The target was a universal stress protein from Rubrobacter, or possibly one domain of it: MSGRILAAVDGSGEADAAAGVAAEISAATGSELHVAFALPTDPIAPFPFTREEWAAQNDRARRAARQFVDEKAAELEAAGVTLKDAHLVLGEPQKEIVRLGEELDAGLVVVGSRGLGGLARALTGSVSEAVVRHAHCPVLVVRERGRGRGTGGEEVGEKSGTMPVGG

The starting design was a 76-residue minibinder: DSDKVKRELYEMMEEAIEKARSKGIDVDEPFEELEERVREENGGEPHFSAAALLLLFALFMRVLREQYEKRKRRNQ

Predicted structure:
Amino acid sequence: MSGRILAAVDGSGEADAAAGVAAEISAATGSELHVAFALPTDPIAPFPFTREEWAAQNDRARRAARQFVDEKAAELEAAGVTLKDAHLVLGEPQKEIVRLGEELDAGLVVVGSRGLGGLARALTGSVSEAVVRHAHCPVLVVRERGRGRGTGGEEVGEKSGTMPVGG
Amino acid sequence: DSDKVKRELYEMMEEAIEKARSKGIDVDEPFEELEERVREENGGEPHFSAAALLLLFALFMRVLREQYEKRKRRNQ
Repeated sequence: MSGRILAAVDGSGEADAAAGVAAEISAATGSELHVAFALPTDPIAPFPFTREEWAAQNDRARRAARQFVDEKAAELEAAGVTLKDAHLVLGEPQKEIVRLGEELDAGLVVVGSRGLGGLARALTGSVSEAVVRHAHCPVLVVRERGRGRGTGGEEVGEKSGTMPVGG
Repeated sequence: DSDKVKRELYEMMEEAIEKARSKGIDVDEPFEELEERVREENGGEPHFSAAALLLLFALFMRVLREQYEKRKRRNQ
């Protein structure tokens, strides 16, 4: 057990549920809990923006996203969750969440099945599918309790051999 | 603070739309369609959360880039 869990957040109910499940696992195992928001960005300024104007727009978006991440962290901490760190990463979410998991040497990555509705998924690609396909470690995909409240814990170590026993 | 973040995000989107218009890029219908779709995904709420606005901004920029790329290819 690597002792580090990374949960992806984005303000949706499913991402919030995923963070909650990750927090429960963190508390039960003593693992460090990290959360991350990936802000989709493009380094190349789209016409008609100049490079300088685009950098300014990206800075404004980054500050807004930093505040969002900090607010999510504060909400979790107010609920009694101990966070090791709350990350903002820039770029395609499907790539950057995987990359951060590798950098942290995470033992588990936790994501919601859908982000901010289907629209985000259609434009940015499926974050959960990409994370499942490419992560170096086990992945837990958390579904929103659309009407199935109480599934909030597909726990580490589910059957079917997708995760080795003991870690 | 959430209100301030939202206002800034709305300003950023308005600036992008105005700049695109000044260069003759067709943005009106694509952005209206995108905003309506995001509102539908947001449960028809009249006001977006900050997270939804961050997503909308990123999507606006992608739409703008796609419209510019289409225009550039047609002009070749």

The binder's first helix lay along a target helix bearing Gln57, Arg60 and Ala64, and reached the loop containing Phe47, Pro48 and Phe49. Its third helix covered the target's Phe37, Leu39 and Pro40, while its second approached Leu119. All structures and outcomes here were computed, and none was measured experimentally. Each round modified the best design so far, called the parent.

The first round, Asp1→Glu, left predicted affinity about the same. Asp1 had only grazed the target's Gln67, whereas Glu1 formed a backbone hydrogen bond with it. A bond at a presumably mobile chain end may be worth little, and the parent was retained.

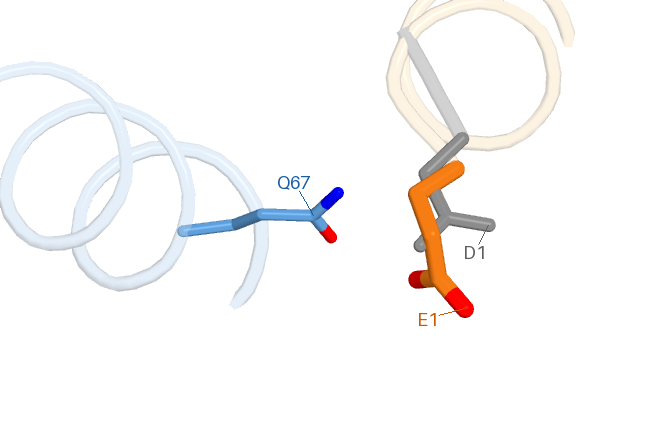
Asp1→Glu beside Gln67, with the old side chain gray, the new one orange and target residues blue. Only one of the repeated predictions is pictured each time, with dashes for its possible hydrogen bonds; the text counts only contacts that most of the models share.

Leu9→Gly also made little difference in silico and was not kept. Leucine had rested against the target's Ala64, and glycine made no lasting contact, suggesting that this packing was dispensable.

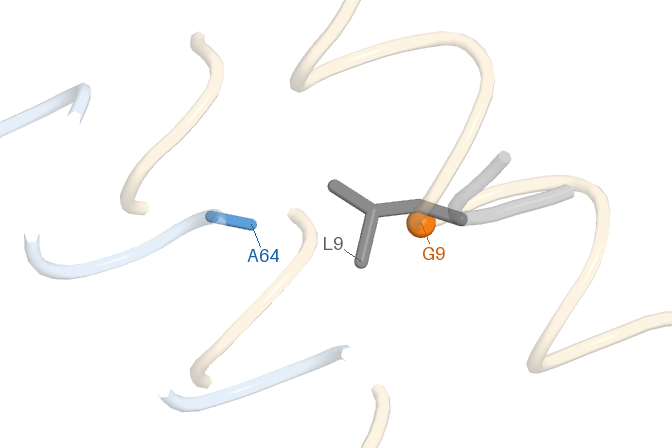
Leu9→Gly near the target's Ala64.

Met12→His was predicted to impair binding severely. Methionine had lain across the target's Gln57, Arg60 and Ala61, but the variant could not be placed with confidence. A rigid, polar ring probably suited this surface less than a flexible, nonpolar chain.

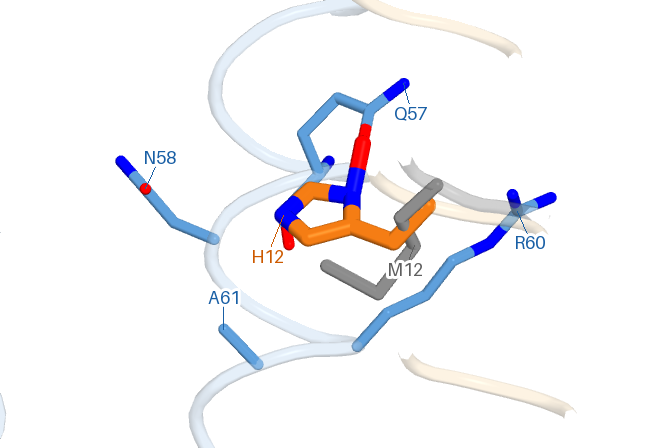
Met12→His among the target's Gln57, Asn58, Arg60 and Ala61.

With Ala20→Tyr, predicted affinity increased greatly. Alanine had scarcely reached the target's Pro48. Tyrosine packed against both Phe47 and Pro48 and hydrogen-bonded to the Phe47 backbone, apparently offering the loop an aromatic face and a polar anchor together. Although the binder's Ile25 lost contact with Phe47, and its Arg62 with Leu123, this variant became the parent.

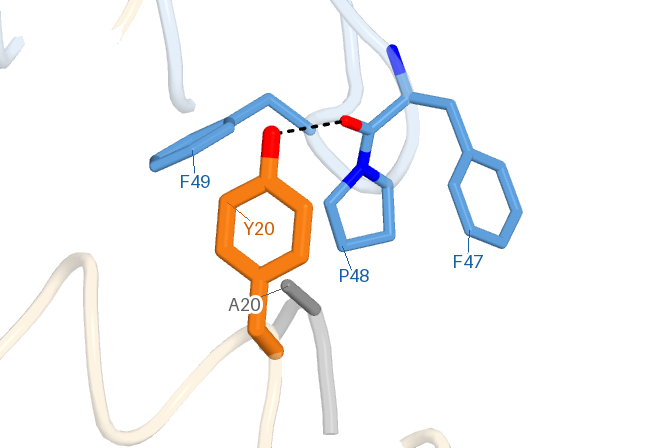
Ala20→Tyr against the target's Phe47, Pro48 and Phe49.

Ala16→Ile had no appreciable effect on predicted binding and was set aside. Both residues touched the target's Phe49, so the extra bulk found no new partner. Meanwhile, the binder's Met61 lost its contact with Phe49, and its Ala51 with Phe37.

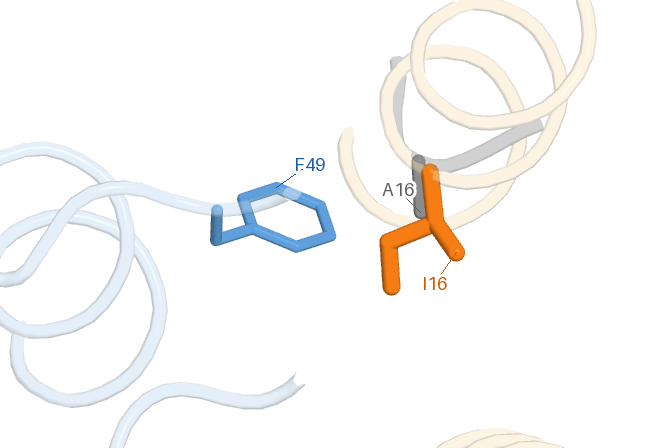
Ala16→Ile next to the target's Phe49.

Leu9→Arg gave a far poorer predicted binder. Where leucine had met the target's Ala64, arginine left the complex without a reliable model. Since glycine had been tolerated, the likely cause was a long, charged chain forced against a nonpolar patch.

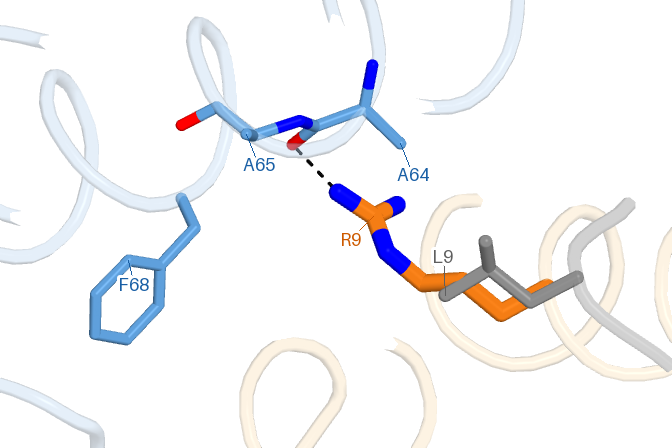
Leu9→Arg near the target's Ala64, Ala65 and Phe68.

Met12→Phe underperformed the parent in silico. The ring kept contact with the target's Gln57 but exchanged Arg60 and Ala61 for Phe49 and Trp54. New packing appeared elsewhere, yet the binder's Glu15 lost its hydrogen bond to Gln57, Val5 left Gln67, and Leu9 left Ala64. Like histidine, phenylalanine seemed to fit less well than the pliable methionine.

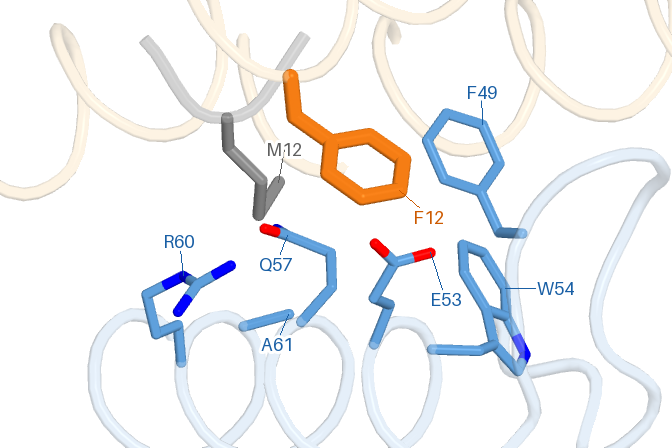
Met12→Phe among the target's Phe49, Trp54, Gln57, Arg60 and Ala61.

Leu34→Phe was expected to reduce affinity. Leucine, on the second helix, had packed against the target's Leu119, while phenylalanine found no stable partner, perhaps because its flat ring fitted poorly. Renewed contact between the binder's Ile25 and the target's Phe47 did not compensate.

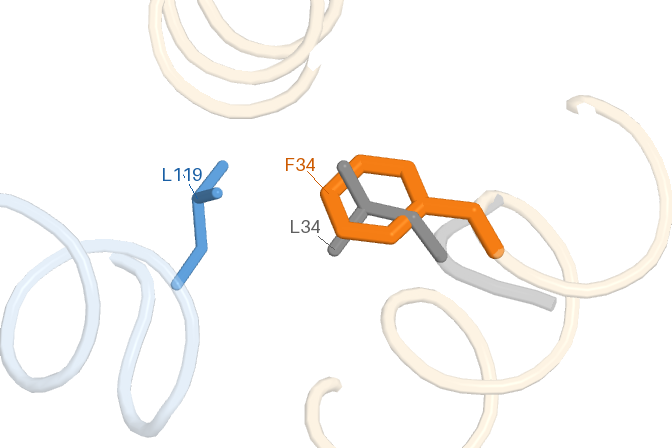
Leu34→Phe near the target's Leu119.

Predicted affinity fell sharply with Leu54→Lys. Leucine had occupied a hydrophobic pocket formed by the target's Phe37, Leu39, Ala61, Ala64 and Ala65, and no dependable arrangement emerged with lysine. Burying a charge without a counterion was the probable cost.

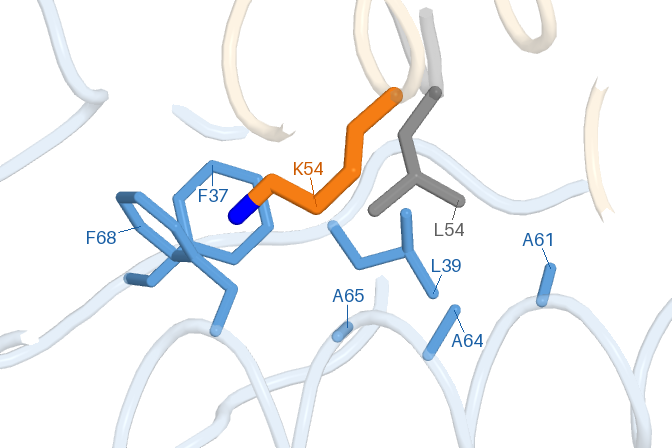
Leu54→Lys, laid onto the parent's pose, amid the target's Phe37, Leu39, Ala61, Ala64, Ala65 and Phe68.

Leu59→Tyr was a poorer predicted binder. Tyrosine preserved leucine's contacts with the target's Ala120 and Leu123 and added Leu119 and Thr124. The contacts alone did not explain the decline, although the large ring may have crowded this region.

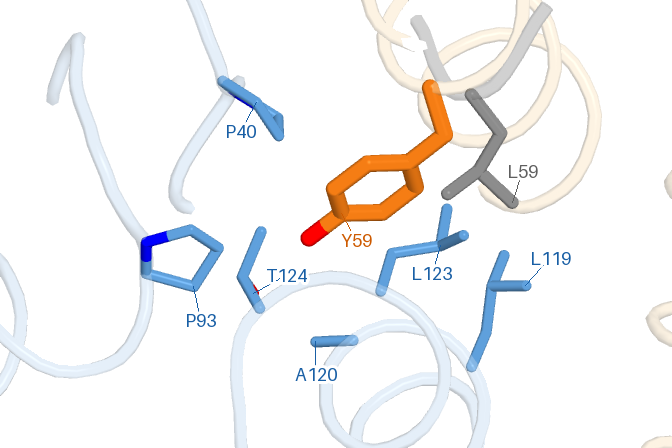
Leu59→Tyr beside the target's Leu119, Ala120, Leu123 and Thr124.

Ala58→Ser and Leu59→Ala, made together, were predicted to impair binding. Serine kept alanine's packing on the target's Pro40 and added a hydrogen bond to its backbone. Ala59 held Leu123 but lost Ala120, and the binder's Arg62 regained Leu123. Reduced packing at position 59 may have mattered, but neither substitution was tested alone.

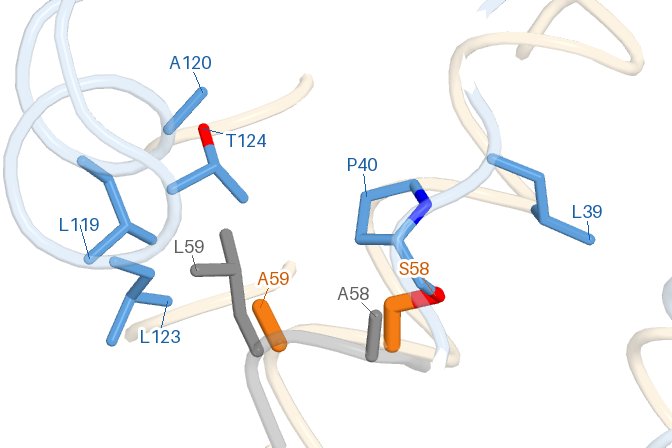
Ala58→Ser and Leu59→Ala near the target's Pro40, Ala120 and Leu123.

Arg65→Phe decreased predicted affinity. Arginine had formed a salt bridge with the target's Asp42, hydrogen-bonded to the Ile44 backbone and leaned on Pro46. Phenylalanine, with neither charge nor a side-chain donor, sustained none of these interactions, which plausibly explained the loss even though the binder's Arg62 again reached Leu123.

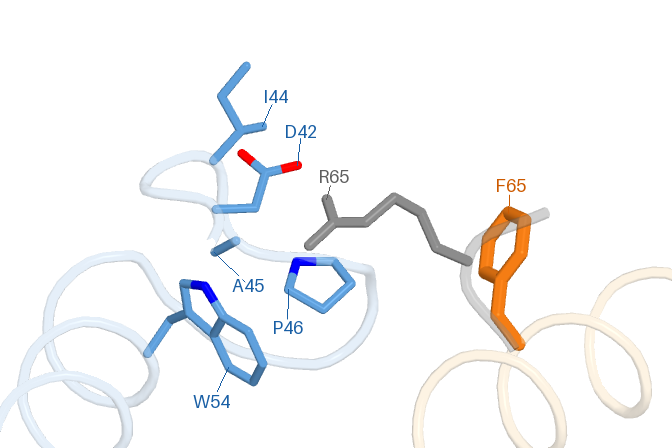
Arg65→Phe facing the target's Asp42, Ile44 and Pro46.

Val38→Ala combined with Leu59→Glu outperformed the parent in silico. Valine had only brushed the target's Leu119, whereas the smaller alanine packed against it. Glu59 gave up Ala120 and Leu123 for Leu119, forming no salt bridge, and the binder's Leu55 gained Phe37. The binder may have settled more closely around Leu119, but the gain could not be assigned to either substitution. Both were carried forward.

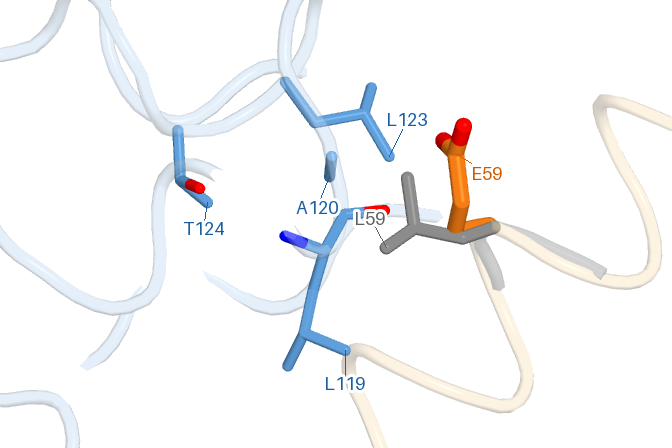
Leu59→Glu near the target's Leu119, Ala120, Leu123 and Thr124.

Glu41→Ala with Ala58→Ser left predicted binding essentially unchanged, and the parent stood. Ala41 still touched the target's Gly118 but lacked glutamate's salt bridge to Arg114. Ser58 traded packing on Pro40 for a hydrogen bond to its backbone, while the binder's Leu55 gained Leu119 and lost Phe37. The effects may have cancelled, or each may have been small.

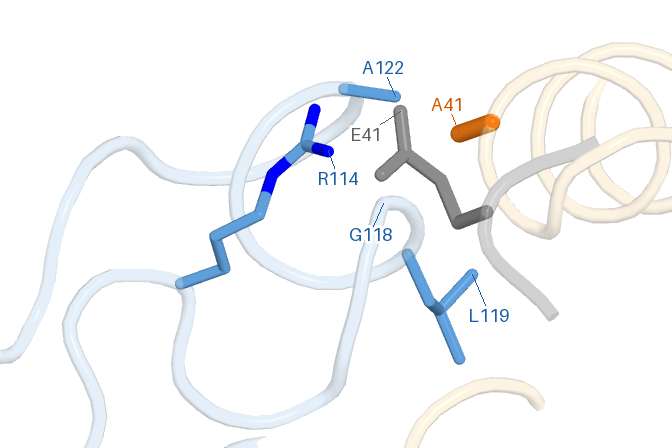
Glu41→Ala near the target's Arg114 and Gly118.

Tyr20→Met together with Tyr68→Met was expected to reduce affinity greatly. Met20 still touched the target's Pro48 but lost both the packing and the backbone hydrogen bond with Phe47. Met68, like the tyrosine it replaced, contacted Phe47, and the binder's Ile25 returned to that residue. The earlier gain from Tyr20 pointed to position 20, though a contribution from position 68 could not be excluded.

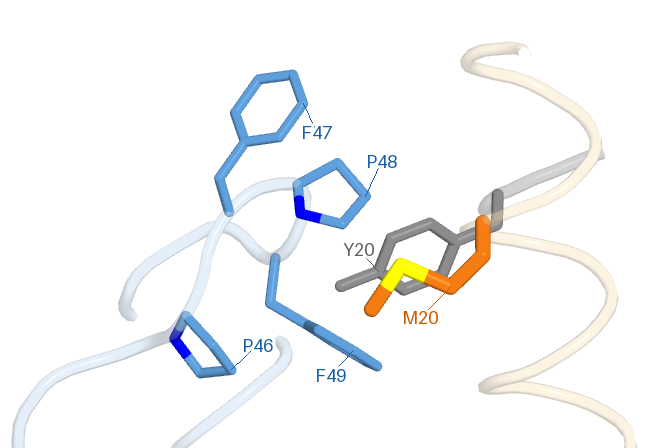
Tyr20→Met against the target's Pro46, Phe47, Pro48 and Phe49.

The best design overall carried Ala20→Tyr, Val38→Ala and Leu59→Glu. It was a far better predicted binder than the starting design, with a confidently modelled interface: DSDKVKRELYEMMEEAIEKYRSKGIDVDEPFEELEERAREENGGEPHFSAAALLLLFAEFMRVLREQYEKRKRRNQ

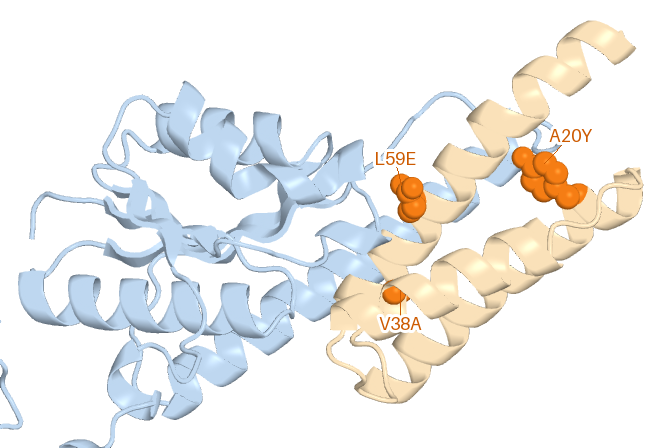
The final complex, with the target pale blue, the binder pale orange and side chains differing from the start as orange spheres.

Taken together, the predictions favored a binder with a nonpolar side chain at position 54, filling the pocket by the target's Phe37 and Leu39, and a flexible methionine at 12. They favored tyrosine at 20, matching both the rings and the backbone of the Phe47 loop, and arginine at 65, pairing with Asp42 and the Ile44 backbone. Around the target's Leu119, they preferred leucine at 34 and the combination of Ala38 with Glu59.

The substitutions to avoid, by the same predictions, were a positive charge at binder position 9 or 54, an aromatic ring at 12, 34, 59 or 65, and replacement of both Tyr20 and Tyr68 with methionine. Positions 1 and 16 tolerated the modest changes tried, and position 9 could lose its side chain altogether. Additional contacts were not expected to help unless their shape and chemistry suited the target surface.